Substitutions in an antibody Fv designed against RsfS

The starting design was an antibody Fv modelled against the ribosomal silencing factor RsfS from Gleimia. Every structure and outcome here came from computational prediction and assessment of the interface, not from measurement.

Target: MAISAQAREILDIAVAASEAKLGINPVALEVTDRMPFTDVFLVVSAESPRQVNAIANEIVDELIKHGHKRAKMEGKDEASWILVDCRDVIVHVMLDEKREFYALERLWADAPEVPIEVTPR

Starting design: VH: QVQLQESGPGLVKPSETLSLTCTVSGGSSDSLYYALGWIRQPPGKGLEWIGSISFGGRTYYNPSLKSRVTISVDTSKNQFSLKMNSMTAADTAVYYCARNDYTFDLGKRFTVSLYFDYWGQGTLVTVSS VL: QSALTQPPSVSGAPGQRVAISCTGSSAKVGALDLVHWYQQLPRTAPKLLIYGNNKRPSGVPDRFSGSQSGTSASLVITGLQPEDEADYFCQSWDSSLKISVFGTGTKVTVL

In silico complex, binder last:
Amino acid sequence: MAISAQAREILDIAVAASEAKLGINPVALEVTDRMPFTDVFLVVSAESPRQVNAIANEIVDELIKHGHKRAKMEGKDEASWILVDCRDVIVHVMLDEKREFYALERLWADAPEVPIEVTPR
Amino acid sequence: QVQLQESGPGLVKPSETLSLTCTVSGGSSDSLYYALGWIRQPPGKGLEWIGSISFGGRTYYNPSLKSRVTISVDTSKNQFSLKMNSMTAADTAVYYCARNDYTFDLGKRFTVSLYFDYWGQGTLVTVSS
Amino acid sequence: QSALTQPPSVSGAPGQRVAISCTGSSAKVGALDLVHWYQQLPRTAPKLLIYGNNKRPSGVPDRFSGSQSGTSASLVITGLQPEDEADYFCQSWDSSLKISVFGTGTKVTVL
């Protein structure tokens, strides 16, 4: 169960960017068994729609800064859920109060967790 | 602009192995993080997907061909390769490489759907004695 | 069954509307995967025309449109032009089987 070196790099940048904007409970899931071109889902939440946007924007900005220029945002719900798509890694930024409702972690409960470094708060 | 070019022999004898390459050029350096598919079309017939490969080397194959097909990538040369063993007359076709991209299927609990956004010109491979 | 079914041919006069259906296997009751469409002019490579049921890549005229309902997808050409005479293929990715499946193809003839 391994993710590519590029997926690891993208994931580490995304985690650091999320931490800089105080992302809540980041969890990385290895999705290579079910996703054709994606290795990792990173799930992170925020307390407000404005913080959801701030985390998503910071992730995109840092990915582009580090050469991952195809990073882009899209989403299913307006400010309650935003997706940052960088192909090898897809980041889900959600309102914390709706994280269980979206149920991504339960749908992917069989997916192995990928180690990430999170600054204690 | 991304450009794709197939190369390899136009004639293969029965029972021999077909070996084709697809060279990718143009676009930004980030275009190296896409996937590539191989598709064939017998003369006057429809399209048949052979297989696809991600830039990281993960492969997907048509089950009817899987036992005799190998797709690989050489990232240092931006080259993708197709090998198909045990060629027969039924394998005579135009062989295409095409960039494999994706779009999200939000109605399917956040999965993806794959499609082919840029195609090579194709190369005719004839299997004949 | 691993093919998407299309009518073998459709025809129309210049300026008319034609529609091409793409029907999935009945084994996938309830939902059709997203459908993509390709145009193949005579003796040329296929070209992406529509992706994700209804999205047009840059450079594709808006007289081409796509939709999906139930187990069927449709490509519609309005204002039919002589240069639209080509073969048209639908395609989908079967996410459970992890395979790409092409349709049987439809020849559009401009009368």

H: and L: mark the binder's heavy and light chains, and residues without a prefix belong to the target. Numbering is sequential along each chain.

CDR-H3 covered much of the site. H:F110 lay against F41, W81, L83 and H92, with H:F104 nearby and H:Y102 reaching F37, D85 and R87. CDR-H2 and CDR-L3 met the target loop running from T32 to D39.

1. The first variant combined H:D30Y, H:R58D and H:R109N. In the starting design, the initial reference, H:D30 grazed K69 and R70, and H:R109 rested on L107. H:R58 formed a salt bridge with D39 and hydrogen bonds to the backbone of T32, M35, P36 and T38. The substitutions made the Fv bind far worse in the prediction. No reliable pose emerged. Aspartate probably repelled D39 and could not donate arginine's hydrogen bonds, though its effect was not isolated.

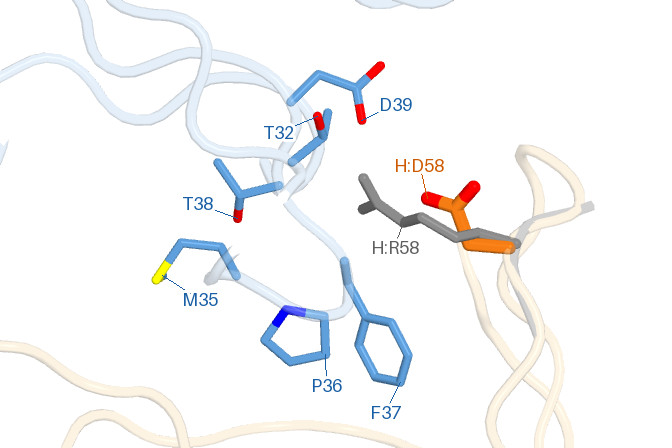
H:R58D laid onto the reference pose near T32, P36 and D39, with the old side chain gray, the new one orange and target residues blue. Each close-up shows one of several predicted models, with close polar atoms joined by dashes; the discussion ignores those that don't recur across predictions.

2. Next came H:F110N and L:K98E. H:F110 sat among F41, W81, L83 and H92, while L:K98 hydrogen-bonded to the D33 backbone. The computed call was that binding went sharply down. The complex could not be placed with confidence. A small amide plausibly suited that largely hydrophobic patch poorly, and glutamate may have been unwelcome near acidic D33.

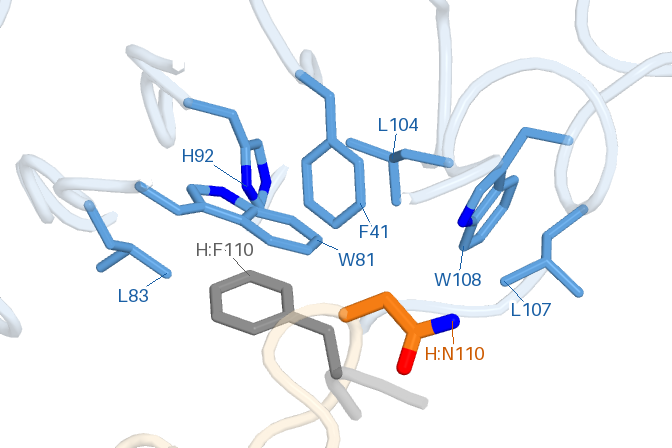
H:F110N with F41, W81, L83 and H92.

3. This variant carried H:Y33I, H:R58K, H:F104P and H:F110E. H:Y33 had leaned on R70, H:R58 had held D39 and its loop, H:F104 had covered E74, L83, D85 and I90, and H:F110 had occupied the W81 patch. Predicted affinity was greatly reduced. There was no trustworthy pose to inspect. Burying a carboxylate and constraining CDR-H3 with proline were both possible costs.

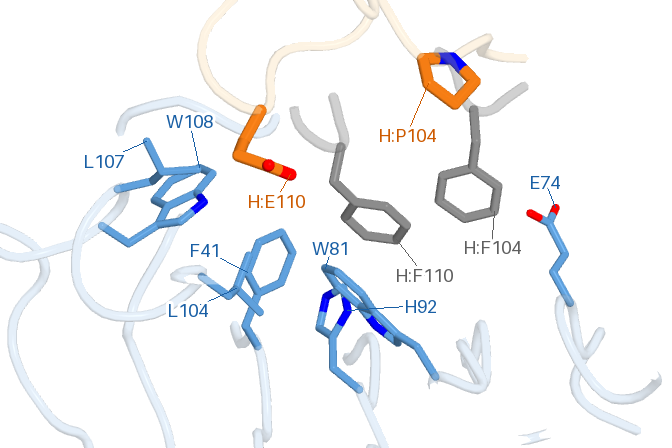
H:F110E and H:F104P with F41, E74, W81 and H92.

4. H:Y33S, H:S54T, H:R109N and H:F110Y replaced residues touching R70, F37, L107 and the W81 patch, respectively. The modelled Fv bound about the same, so the reference stayed. H:S33 met R87 and hydrogen-bonded to it through its own backbone, while H:T54 and H:N109 kept their predecessors' partners. H:Y110 lay against W81, L83 and H92 and added a hydrogen bond to W81, but H:R58 lost its bond to T38. Keeping an aromatic ring at H:110 probably preserved enough packing.

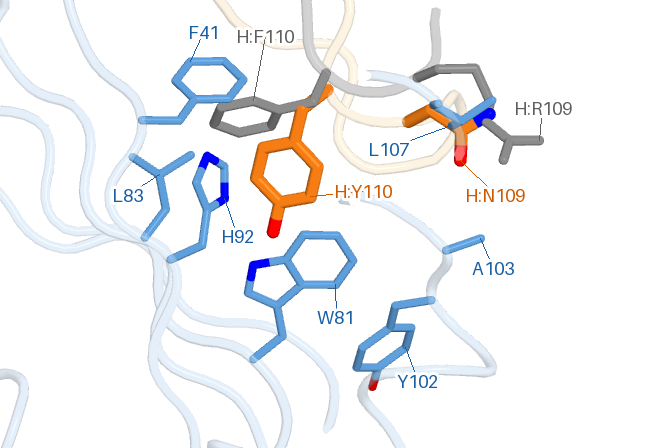
H:F110Y and H:R109N with W81, L83, H92 and L107.

5. H:Y102G was paired with L:W93Q. H:Y102 had lain against F37, D85 and R87, hydrogen-bonding to D85 and the R87 backbone, and L:W93 had rested on P36. By the prediction, binding was down. Both replacements only brushed their partners, and new contacts from H:Y33 to C86 and H:S52 to F37 evidently did not compensate. Lost aromatic surface was a likely cause, since flat rings fit well against proline and phenylalanine.

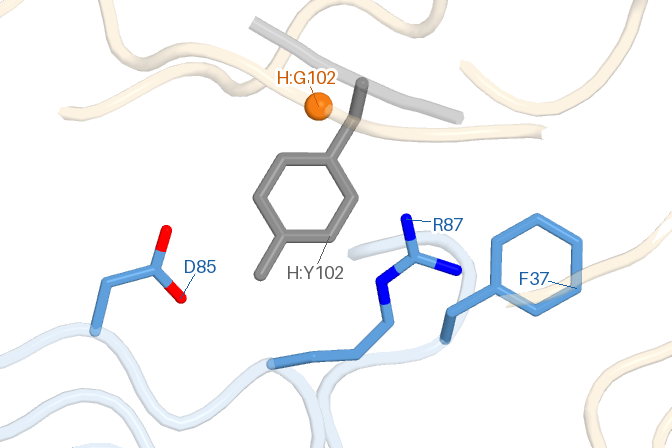
H:Y102G with F37, D85 and R87.

6. The next set was H:R58Y, H:Y60L and H:R109E. H:R58 had paired with D39 and bonded the loop backbone, H:Y60 had touched P36 and bonded its backbone, and H:R109 had contacted L107. Computed affinity was reduced. H:Y58 hydrogen-bonded to D39 and joined H:L60 against F37, while H:E109 hardly reached L107. The added packing seemed a poor exchange for the salt bridge and backbone bonds.

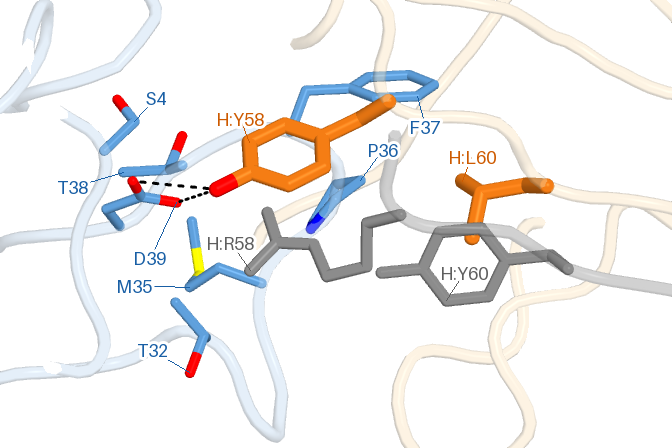
H:R58Y and H:Y60L with P36, F37 and D39.

7. H:A35N in CDR-H1 and H:R109G in CDR-H3 changed residues resting on F37 and L107, respectively. The pair was predicted to make the Fv bind better, and this variant became the reference. H:N35 stayed on F37, and H:G109 only skimmed W81. H:L106 gained packing on W81 and H:F110 on M35, although H:V112 left P36. Glycine may have let CDR-H3 settle more closely, but either substitution could have contributed.

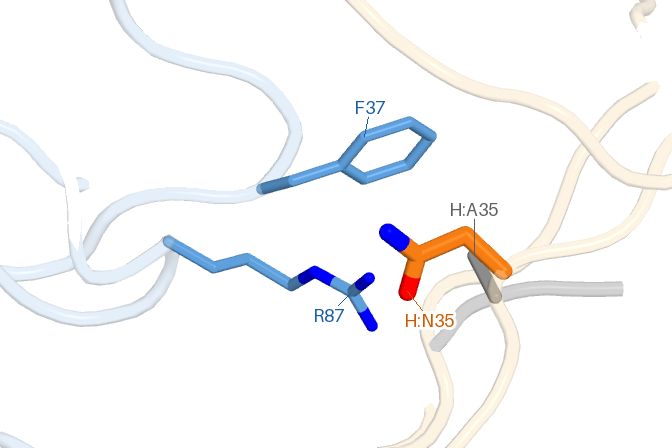
H:A35N with F37 and R87.

8. Onto that reference went H:S31D, H:Y33H, H:N100D and H:F104K. H:S31 had no stable partner, H:Y33 touched Q6, R70 and R87, H:N100 touched F37, and H:F104 covered L83, D85 and I90. The modelled call put binding far down. H:D31 and H:H33 lay by K69, H:D100 stayed on F37, and H:K104 formed salt bridges with E74 and D85. However, H:L106 lost W81 and L83, and H:F110 lost W81. Salt bridges must pay for displacing water, and these probably could not replace the hydrophobic packing.

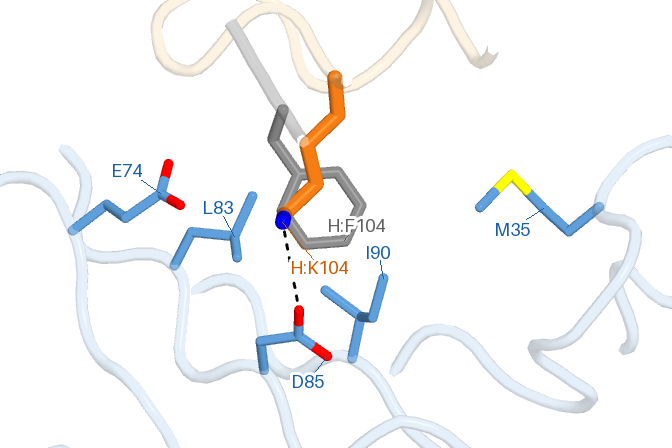
H:F104K with E74, L83, D85 and I90.

9. H:F104I, H:G109R and H:F110L all fell in CDR-H3. H:F104 had covered L83, D85 and I90, H:G109 had skimmed W81, and H:F110 had spanned M35 and the W81 patch. Expected affinity was reduced. H:I104 scarcely reached I90, H:R109 found no lasting partner, and H:L110 touched F41 and W108 instead. Hydrophobicity alone appeared insufficient, perhaps because these shorter, branched side chains lacked reach.

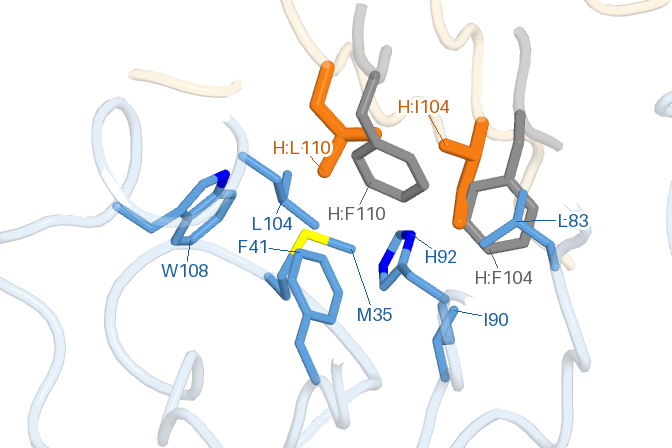
H:F110L and H:F104I with F41, L83, I90 and W108.

10. This variant brought H:Y33N, H:S54Y and H:F110M. H:Y33 had contacted Q6, R70 and R87, H:S54 had touched F37, and H:F110 had spanned M35, F41, W81, L83 and H92. In the model the Fv bound far better, and it became the reference. H:N33 hydrogen-bonded to R87, H:Y54 covered P36 and F37, and H:M110 fitted against F41, W81, H92 and L104. H:F55 gained F37 and R87, and the H:G109 backbone bonded to W108, while H:R58 gave up some loop contacts and H:N100 left F37. Flexible methionine and added aromatic cover on the loop may both have helped, though their shares could not be separated.

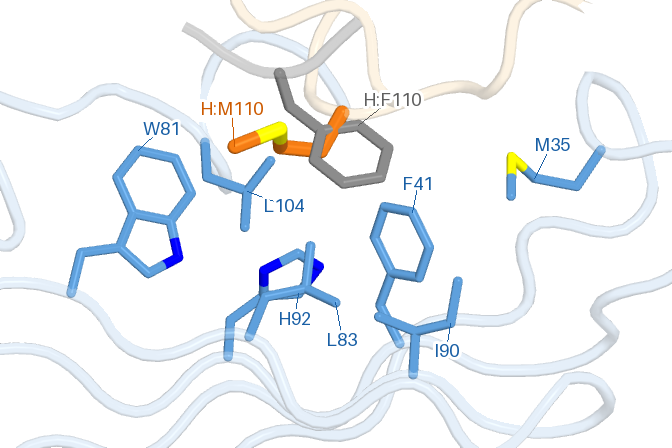
H:F110M with F41, W81, H92 and L104.

11. H:S31I, H:T59A, H:Y60G and H:G107S followed. By then H:Y60 only grazed P36, and the others had no persistent target contact. The computed call was that binding went up, and all four were carried into the reference. H:S107 brushed L107, the other new residues made no steady contact, and L:K98 gained a hydrogen bond to the M35 backbone. These small changes did not clearly explain the gain.

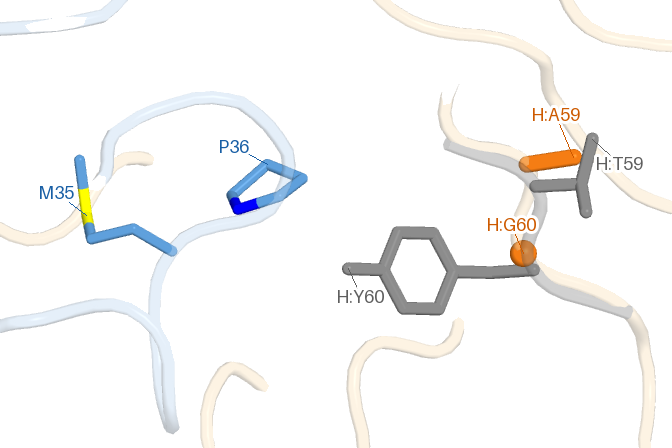
H:Y60G and H:T59A with M35 and P36.

12. H:L32I, H:Y102V and L:S95R came together. The H:L32 backbone had bonded to R87, H:Y102 had touched F37 and hydrogen-bonded to D85, and L:S95 had grazed D33 and R34. Predicted affinity was much reduced. The pose shifted: H:I32 lost R87, H:V102 kept only F37, and L:R95 skimmed R34 and W108. H:M110 also lost W81, and H:T111 lost M35 and W108. Valine could not supply tyrosine's hydrogen bond, which may have helped unseat the loop.

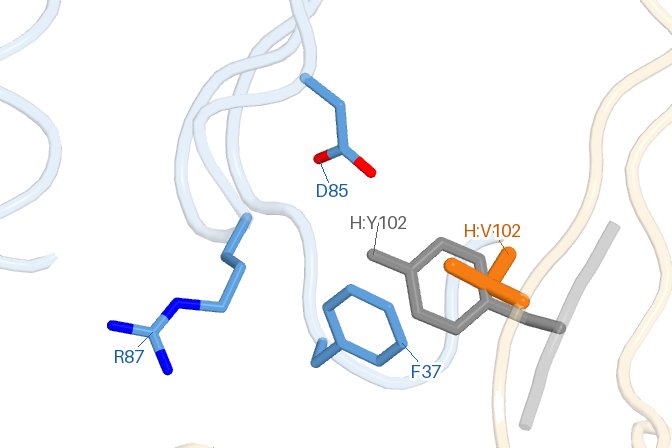
H:Y102V with F37, D85 and R87.

13. Another variant combined H:Y102P, H:G109K, H:T111N and L:W93Y. H:Y102 had engaged F37 and D85, the H:G109 backbone had bonded to W108, H:T111 had touched M35 and W108, and L:W93 had rested on P36. The Fv was expected to bind far worse. H:P102 kept only F37, H:K109 lay on W81 without the W108 bond, and H:N111 had no stable partner. L:Y93 retained P36 and bonded to the R34 backbone, so the damage more likely arose in CDR-H3.

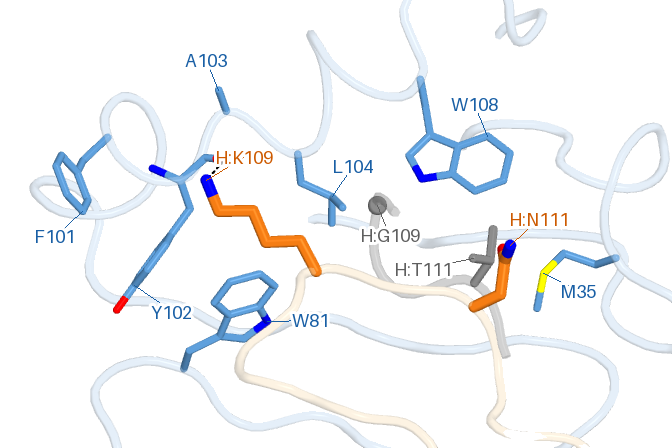
H:G109K and H:T111N with M35, W81 and W108.

14. H:F55H, H:F104H and H:G109S were tried together. H:F55 had lain on F37 and R87, H:F104 on E74, L83, D85 and I90, and H:G109 had bonded to W108. Modelled affinity was reduced. H:H55 kept R87 and hydrogen-bonded to D88 but lost F37. H:H104 hydrogen-bonded to D85 but lost E74, and H:S109 preserved the W108 bond. The new polar contacts were probably worth less than the larger, nonpolar rings.

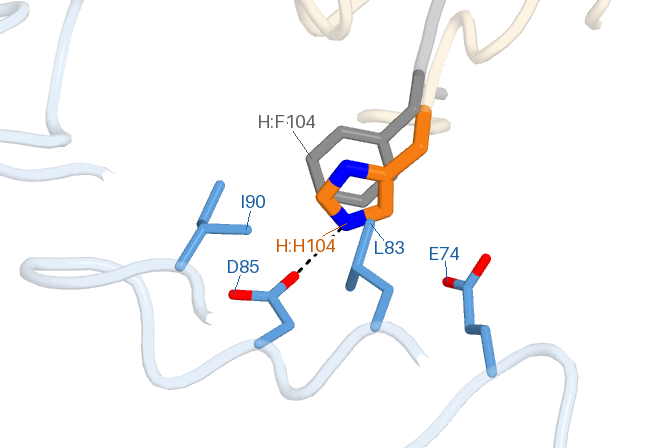
H:F104H with E74, L83, D85 and I90.

The best design overall was variant 11, with a confidently modelled interface and far better predicted binding than the start. It carried H:S31I, H:Y33N, H:A35N, H:S54Y, H:T59A, H:Y60G, H:G107S, H:R109G and H:F110M.

Final design: VH: QVQLQESGPGLVKPSETLSLTCTVSGGSSDILNYNLGWIRQPPGKGLEWIGSIYFGGRAGYNPSLKSRVTISVDTSKNQFSLKMNSMTAADTAVYYCARNDYTFDLSKGMTVSLYFDYWGQGTLVTVSS VL: QSALTQPPSVSGAPGQRVAISCTGSSAKVGALDLVHWYQQLPRTAPKLLIYGNNKRPSGVPDRFSGSQSGTSASLVITGLQPEDEADYFCQSWDSSLKISVFGTGTKVTVL

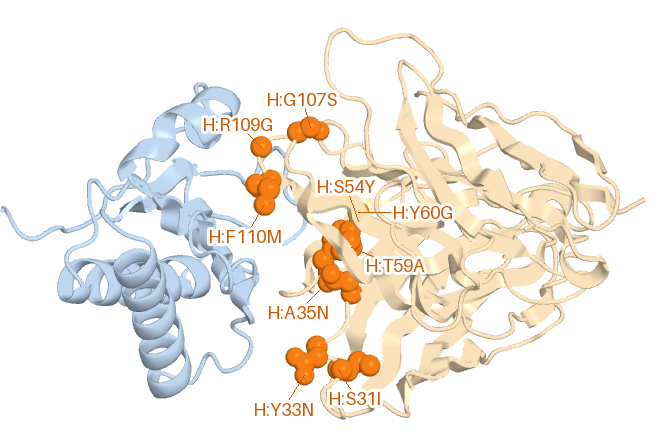
The whole final complex, with the target pale blue, the binder pale orange and side chains that differ from the start as orange spheres.

Because substitutions always came in groups, the preferences at single positions remained inferences. The predictions favored nonpolar side chains with enough reach to cover the target's strands: phenylalanine at H:104 over L83 and I90, leucine at H:106 on W81, and methionine or an aromatic ring at H:110 against W81 and H92. Around P36 and F37 they favored aromatic cover from H:Y54, H:F55, H:Y102 and L:W93.

The favored polar contacts joined H:R58 to D39, H:Y102 to D85, H:N33 to R87 and L:K98 to the loop backbone, while glycine at H:109 and threonine at H:111 met W108. The predictions argued against charged or small polar residues at H:104 and H:110, against replacing H:R58 or H:Y102, and against giving up hydrophobic packing to gain a salt bridge or hydrogen bond.